The starting design is a 64-residue helical minibinder, modelled against a glycerophosphoryl diester phosphodiesterase from Flavobacteriaceae.

Target sequence: MKYVFLLFLASFNLWAQNMDTKIIAHRGAWKEYNLPQNSIASLNKAIELKCFGTEFDVHLTKDNVVVVNHDHDFYGLDIETSNYNELLMKEHPNGEKIPTLAEYFAAGLNQKATKLILEIKTSAIDGTNRTKKLIDVILKELPQTATPDNVEFILFDFDSAVYLKQQAPHFSVHYLNGDKAAEEIQAVNLNGIDYHFKLFLNNPDLLKEFQQKHLKTNSWTVNDLNIAKQFDAAKIDYITTDYPQLFLQNGL

Starting binder: MRPEFKERKIQMIRSMNREELKEFVDDKMDNNLSLEAMRELRKFMDENSLPETIEEVLRKYLGL

Here is the predicted structure of the unmutated complex.
Amino acid sequence: MKYVFLLFLASFNLWAQNMDTKIIAHRGAWKEYNLPQNSIASLNKAIELKCFGTEFDVHLTKDNVVVVNHDHDFYGLDIETSNYNELLMKEHPNGEKIPTLAEYFAAGLNQKATKLILEIKTSAIDGTNRTKKLIDVILKELPQTATPDNVEFILFDFDSAVYLKQQAPHFSVHYLNGDKAAEEIQAVNLNGIDYHFKLFLNNPDLLKEFQQKHLKTNSWTVNDLNIAKQFDAAKIDYITTDYPQLFLQNGL
Amino acid sequence: MRPEFKERKIQMIRSMNREELKEFVDDKMDNNLSLEAMRELRKFMDENSLPETIEEVLRKYLGL
Repeated sequence: MKYVFLLFLASFNLWAQNMDTKIIAHRGAWKEYNLPQNSIASLNKAIELKCFGTEFDVHLTKDNVVVVNHDHDFYGLDIETSNYNELLMKEHPNGEKIPTLAEYFAAGLNQKATKLILEIKTSAIDGTNRTKKLIDVILKELPQTATPDNVEFILFDFDSAVYLKQQAPHFSVHYLNGDKAAEEIQAVNLNGIDYHFKLFLNNPDLLKEFQQKHLKTNSWTVNDLNIAKQFDAAKIDYITTDYPQLFLQNGL
Repeated sequence: MRPEFKERKIQMIRSMNREELKEFVDDKMDNNLSLEAMRELRKFMDENSLPETIEEVLRKYLGL
């Protein structure tokens, strides 16, 4: 009986120690593998690594197609002022075309180990108004396989994040812009924050303020292993990184 | 809540080196700025020494 109790505690402690903070691949697993950011290839690599999540960015084309890309342009073509078929004239270096959201979901939602973390980019041409239009198109296009268990949302635009949470209350929505306190996030029913890592380094008590309100905590872009270990020791929920392989190999 | 977070954003930017600030501007500074304003800020950063011009970046881009 004494040895069974000690073995049970040792097993529990080792299991909890190794899996506290979850790793999200920033724009897929691109940098360590020389793949394009936000590509299907980098999505597939993040899934192969069994990352907790893979983050990607979406914009709305002139003709209302949701496409996957971080920057406002795709190899010199401005996304918001181009029709989708014009964007197909350019390629990633690996020969991929710009993915649609539907294509990205089809590639990524056929497995259950890796969550899709969707950043809704703020519209540069009409701010919150057009960002809400992008949200409406996203929500209309969600396949039945996109559920609150495997899709989460992140946004910089606070009013758009509030709108999204009102329209899709069962999905997790996290705020990015770093200008809201924990009570402000809680007051509008957002589920967490995903703030720049320097905000937490420069303000050591800030992470605890969100944790005390039971909000999810994430940070971007954490590329230094020692900073990642510091945040793991501080019980951050997630880390978004360009080095998911390195972090996973080091027990994160 | 703007005053205390405004100060935190200023201190965050002041703690960045040139590479970090360039990455920050390129990645996640989508605070409803136009594409023209973002391009102007990137051009300004490319033409200037960032440690000596951090106040100009704060005034121009972030309203700080």

The binder's first helix lies along the target's Asn177 to Ala181 loop and the stretch from His196 to Leu206. Its second helix reaches the target's Trp220, Arg27 and Lys121, and its third rests on the target's His72 and Ala124. All structures and outcomes here come from computation, not from measurement.

## Trial 1: D26I and D27V

Do D26I and D27V make this a better binder? No, predicted binding is about the same. Position 26 only grazes the target either way. Binder Val27 gives up a salt bridge to the target's Arg27 but packs against its Phe156 and Trp220, while binder Glu23 gains a hydrogen bond to target Thr221. These changes may offset each other. The start remains the running best.

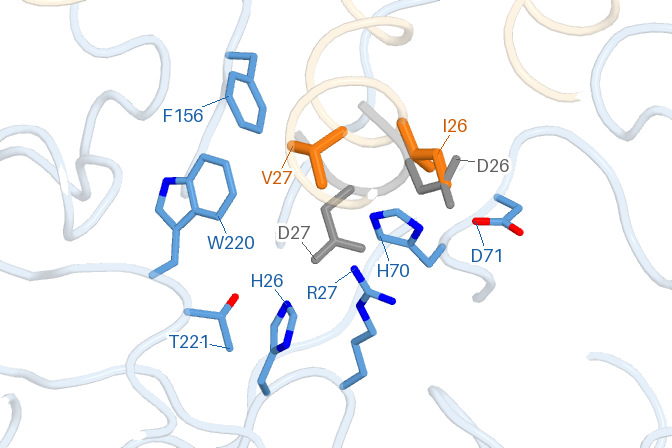
D26I and D27V near target Arg27, His70 and Trp220, with old side chains gray, new ones orange and target residues blue. These views use one predicted model apiece and draw its polar contacts as dashes; the discussion ignores those that don't recur across predictions.

## Trial 2: F5M and K28Q

Do F5M and K28Q cost anything in binding? No, they bring a large predicted gain. Binder Met5 keeps Phe5's packing on target Asp179, Lys180 and Ala181. Where Lys28 hardly reached the target, Gln28 packs against its Phe156 and Trp220 and hydrogen-bonds to its Asn177. Binder Arg8 also gains a salt bridge to target Glu209. Neither substitution can be credited alone, and both enter the running best.

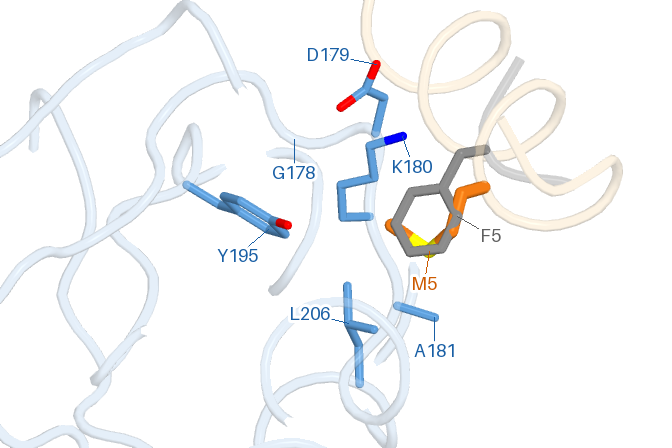
F5M beside target Asp179, Lys180, Ala181 and Leu206.

## Trial 3: M12A

Is M12A a favourable change? No, it is predicted to be unfavourable. Binder Ala12 still touches target Lys198 and Leu199 but cannot reach His196 as methionine does. Nearby residues gain contacts, yet binder Gln28 leaves target Trp220 and binder Asp30 loses its salt bridge to target Lys121. The losses apparently outweigh the gains, and Met12 stays.

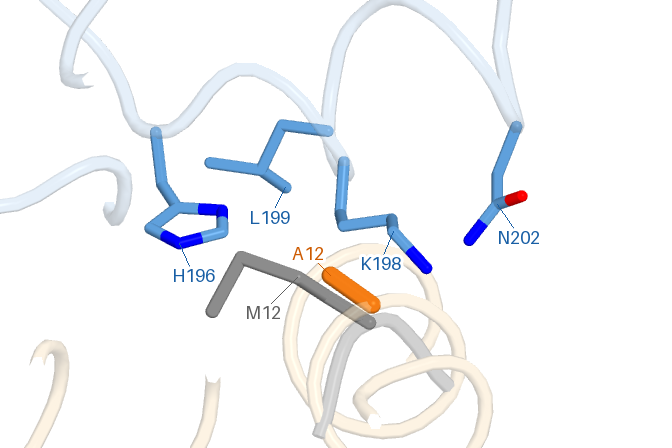
M12A beside target His196, Lys198 and Leu199.

## Trial 4: F24Y

Would F24Y be expected to raise or lower binding? Lower it, by a wide margin. Binder Tyr24 keeps phenylalanine's packing on target Trp220 and adds His196, but binder Gln28, Asp30 and Asn31 each lose a hydrogen bond to the target. Accommodating the extra hydroxyl may shift the second helix. Phe24 stays.

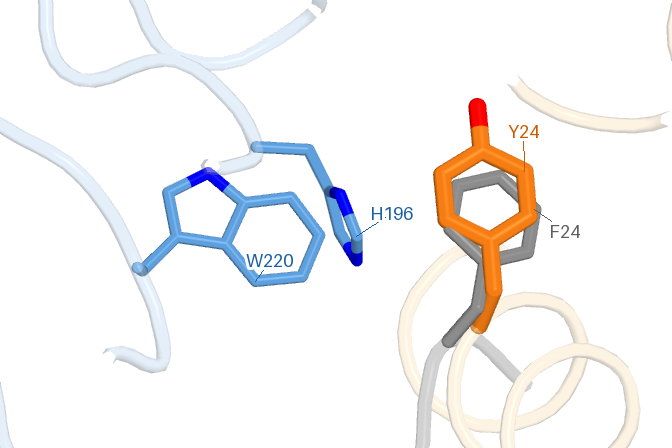
F24Y beside target His196 and Trp220.

## Trial 5: M1Y and D27T

Do M1Y and D27T improve the binder? No, the prediction is worse. Binder Met1 rests on target Asp179, whereas Tyr1 finds no stable contact. Binder Thr27 loses aspartate's salt bridge to target Arg27 and its packing on Trp220. Unlike valine earlier, it offers little in return, although the tyrosine may share the blame. Neither is kept.

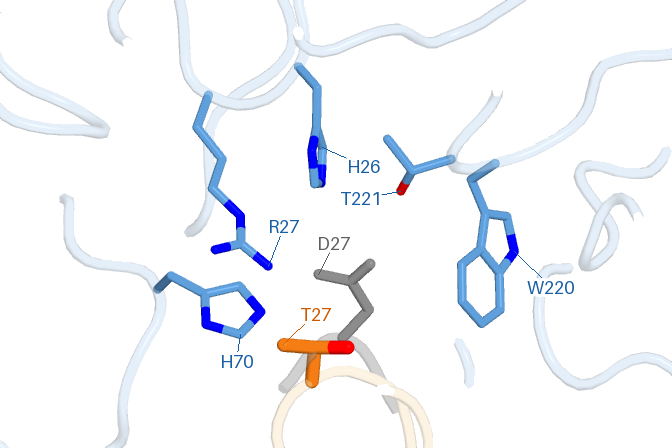
D27T near target Arg27, His70 and Trp220.

## Trial 6: K9M

Does K9M cost any binding? No, predicted binding improves. Binder Lys9 hydrogen-bonds to target Asn177, while Met9 instead packs on Gly178 and Asp179. Binder Gln28 now bonds to that asparagine's backbone, and binder Asp27 and Asp30 gain hydrogen bonds to target His70 and His72, though the salt bridge to target Lys121 goes. A flexible, nonpolar chain seems to seat the binder better here. K9M joins the running best.

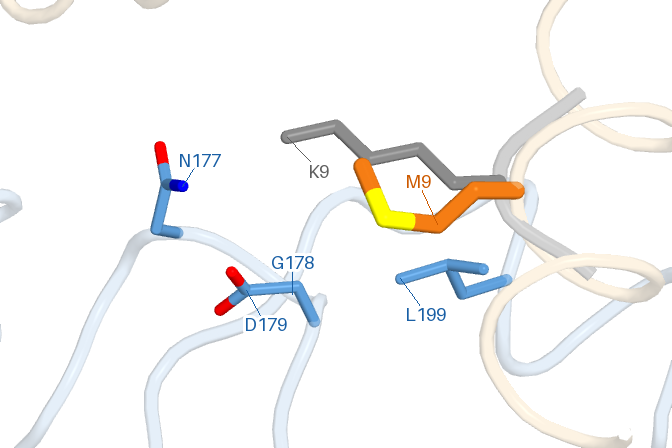
K9M beside target Asn177, Gly178 and Asp179.

## Trial 7: R2S

Is R2S favourable for binding? No, it is predicted to be strongly unfavourable. Binder Arg2 lies against target Glu183 and Glu184, forming a salt bridge with the former. Short, uncharged serine only brushes the surface, which suggests that this acidic patch needs both reach and positive charge. Arg2 stays.

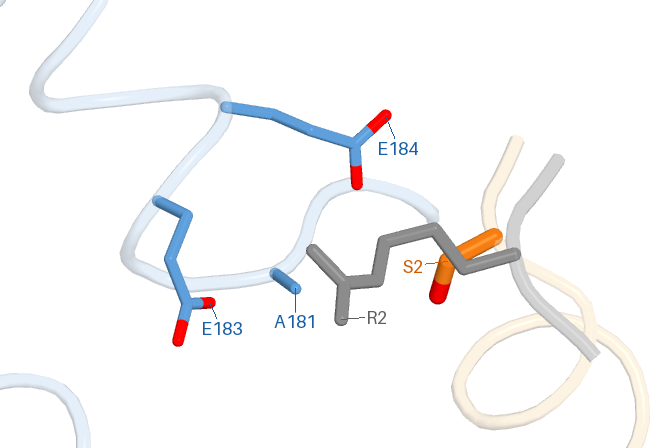
R2S near target Ala181, Glu183 and Glu184.

## Trial 8: M9Q and L33Q

Should M9Q and L33Q raise or lower binding? Lower it sharply, according to the prediction. Binder Gln9 hydrogen-bonds to the backbone of target Asn177, as lysine did, and keeps Gly178 but loses Asp179. Binder Gln33 gives up leucine's faint touch on target Ala124. Binder Met1 and Arg2 also lose contacts, including the salt bridge to target Glu183, so the binder's N-terminal end may be loosening. Both substitutions are dropped.

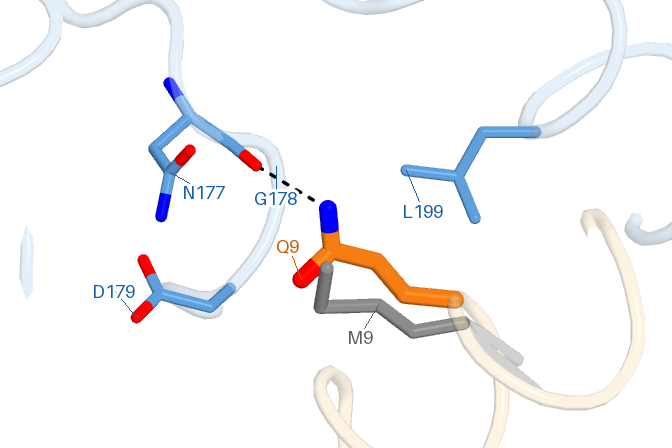
M9Q beside target Asn177, Gly178 and Asp179.

## Trial 9: M5L

Does M5L make a better binder? No, a much worse one in the prediction. Binder Met5 spans target Asp179, Lys180, Ala181 and Leu206, but Leu5 reaches only the middle two. Binder Arg2 also loses its packing on target Glu183 and Glu184. Leucine is similarly hydrophobic, so its shorter, branched shape is the likely problem. Met5 stays.

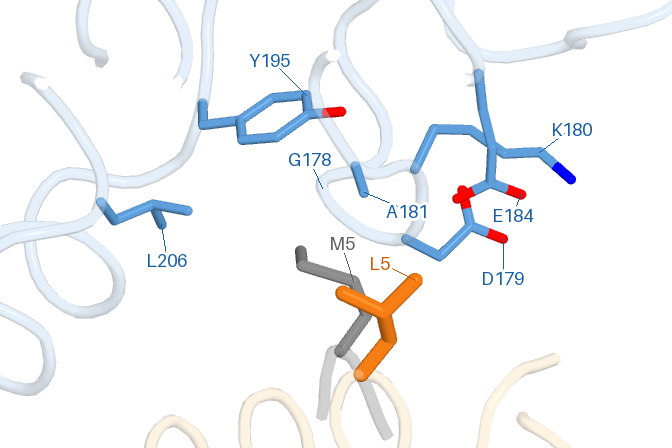
M5L among target Asp179, Lys180, Ala181 and Leu206.

## Trial 10: L33F and L35F

Is there a binding cost to L33F and L35F? Yes, a large predicted loss. Binder Phe33 has no lasting contact, where leucine skimmed target Ala124. Binder Phe35 keeps Ala124 but loses Leu35's packing on target His72. The rings may fit poorly, though these modest contact changes do not explain so large a drop. Both leucines stay.

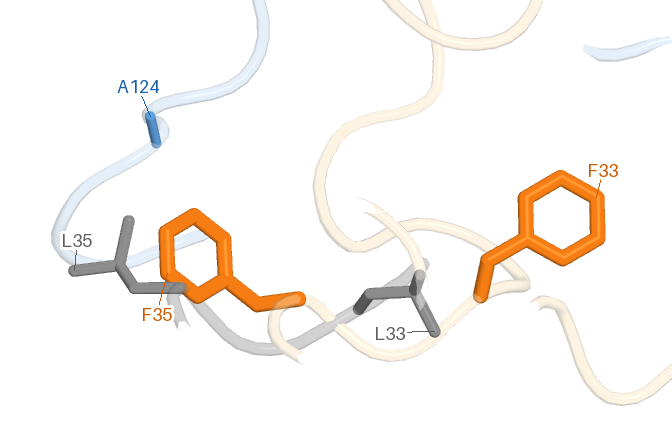
L33F and L35F near target Ala124, with the old binder laid onto the new pose.

## Trial 11: M16R and D26N

Are M16R and D26N favourable changes? No, they are predicted to be very unfavourable. Beforehand, binder Met16 packs on target His196 and binder Asp26 is marginal to the interface. The variant cannot be placed reliably, so its contacts are unknown. Arginine might be repelled by target Lys198, but that is conjecture. Neither is kept.

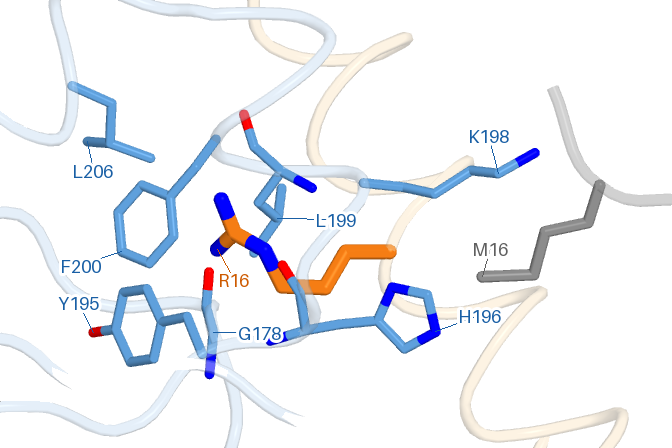
M16R near target His196, Lys198 and Leu199, with the variant laid onto the earlier design's pose.

## Trial 12: M5S and D26Q

Would M5S and D26Q be expected to raise or lower binding? Lower it greatly. Binder Ser5 retains only target Asp179 from methionine's broad footprint, while position 26 remains peripheral. Binder Arg8 loses target Glu209, and binder Asp27 loses target His70 and Trp220. The result fits a need for reach at position 5, though Gln26 may contribute. The running best is unchanged.

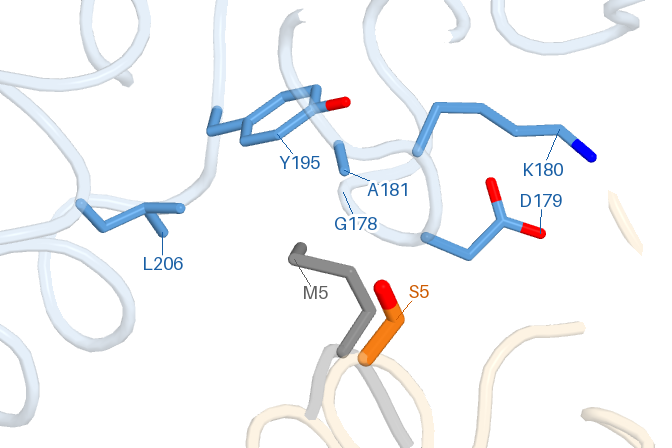
M5S near target Asp179, Lys180, Ala181 and Leu206.

## Trial 13: R8Q and L35A

Do R8Q and L35A make a better binder? No, the prediction hardly changes. Binder Gln8 keeps target Asn203 but loses Leu206 and the salt bridge to Glu209. Binder Ala35 trades packing on target His72 and Ala124 for a backbone hydrogen bond to Ala124. The old contacts seem dispensable, unless the two effects cancel. The pair is not carried forward.

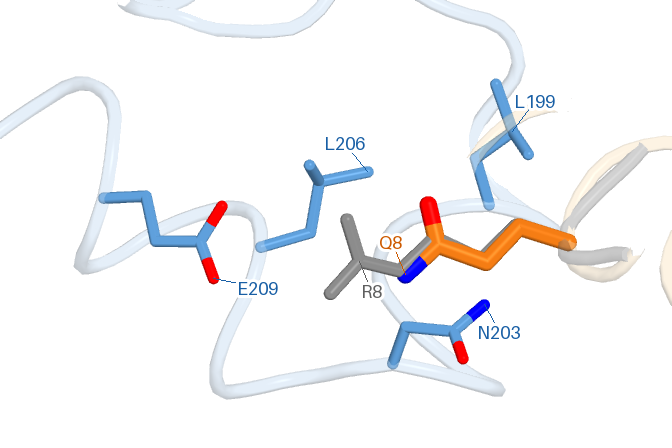
R8Q near target Asn203, Leu206 and Glu209.

## Trial 14: E23Q

Does E23Q cost anything? Yes, predicted binding falls steeply. Binder Glu23 only grazes target His196 and Thr221, and Gln23 only grazes target Arg27. Despite some new contacts elsewhere, binder Asp27 and Asp30 lose their hydrogen bonds to target His70 and His72. The negative charge may help position the second helix, but local contacts alone do not account for the loss. Glu23 stays.

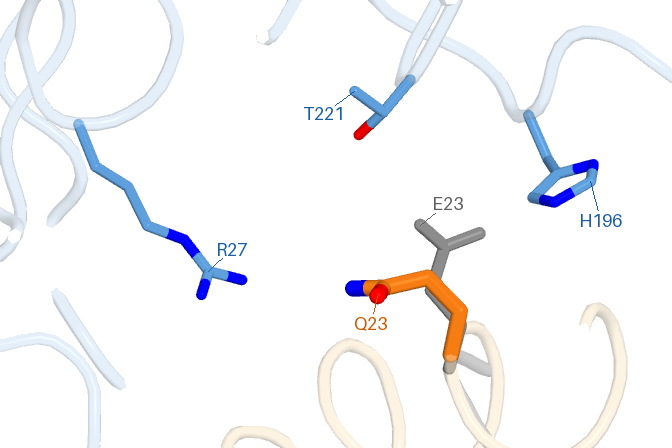
E23Q near target Arg27, His196 and Thr221.

## Trial 15: M12A

Is M12A favourable on the present running best? Yes, predicted binding improves. Binder Ala12 again keeps target Lys198 and Leu199 and gives up His196. Binder Gln11 and Met16 again gain contacts with target Asn202 and Lys198. This time binder Phe24 picks up target His196, and the losses of trial 3 do not recur. The backgrounds differ only by K9M, so Met9 appears to change what position 12 needs. M12A is carried forward.

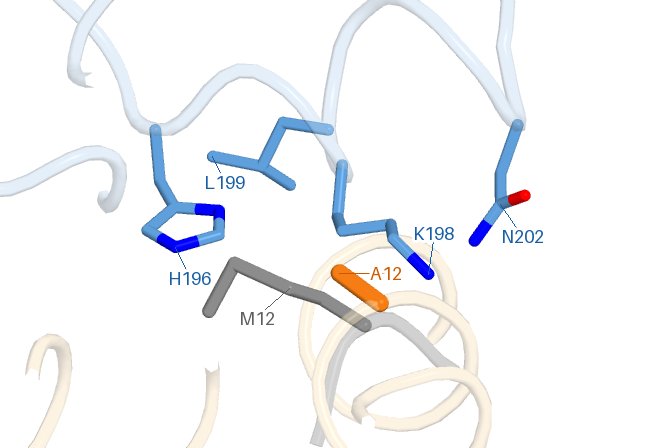
M12A beside target His196, Lys198, Leu199 and Asn202.

## Trial 16: M9Y

Should M9Y raise or lower binding? Lower it substantially, the prediction says. Binder Met9 now packs on target Gly178 and Leu199. Tyr9 keeps Gly178 but leaves Leu199, touching Asp179 and hydrogen-bonding to the backbone of Asn177. Lysine and glutamine make that bond too, and all three designs trail their methionine counterparts, suggesting that nonpolar fit matters more here. Met9 stays.

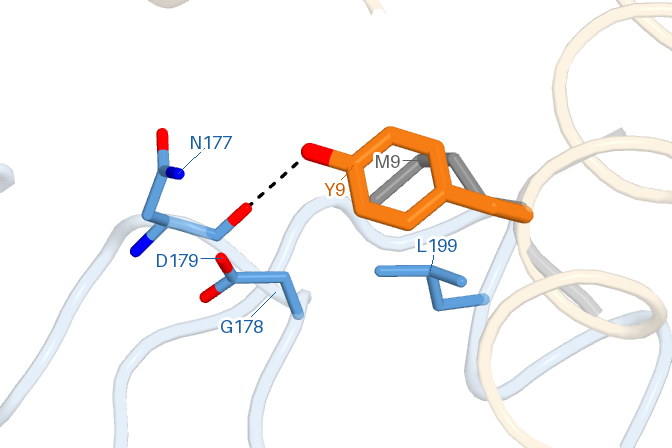
M9Y beside target Asn177, Gly178, Asp179 and Leu199.

## What the target wants

The best design overall carries F5M, K9M, M12A and K28Q, and is predicted to bind far better than the start.

Final binder: MRPEMKERMIQAIRSMNREELKEFVDDQMDNNLSLEAMRELRKFMDENSLPETIEEVLRKYLGL

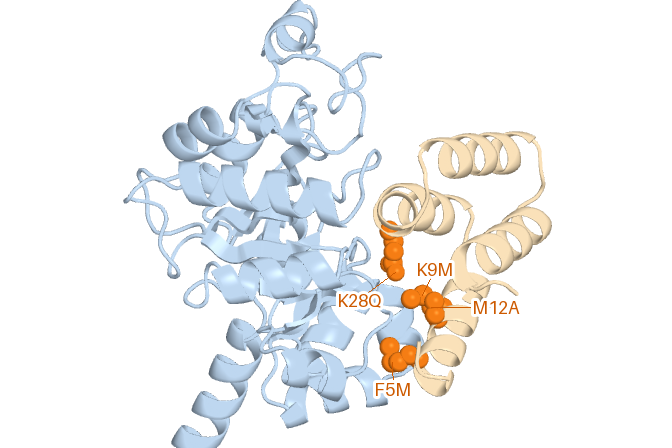
The final complex, with the target pale blue, the binder pale orange and side chains that differ from the start as orange spheres.

At the binder's N-terminal end, the predictions favour a long, positive Arg2 against target Glu183 and Glu184. They favour flexible, unbranched methionines at binder positions 5 and 9, covering the target's Gly178 to Ala181 loop, Leu199 and Leu206. A small Ala12 beside target Lys198 and Leu199 helps with Met9 present, but hurts with Lys9.

Along the binder's second helix, the favoured design keeps an acidic Glu23 and a nonpolar Phe24 near target His196 and Trp220. Binder Asp27 pairs with target Arg27, although valine was tolerated there alongside D26I in the starting design. Binder Gln28, which arrived together with Met5, combines packing on target Phe156 and Trp220 with a hydrogen bond to Asn177.

The predictions argue against serine at binder position 2, leucine at 5, tyrosine at 9 or 24, and glutamine at 23. Evidence against Tyr1, Ser5, Gln9, Arg16, Thr27 and phenylalanines at 33 and 35 is less certain, because each came with a second substitution.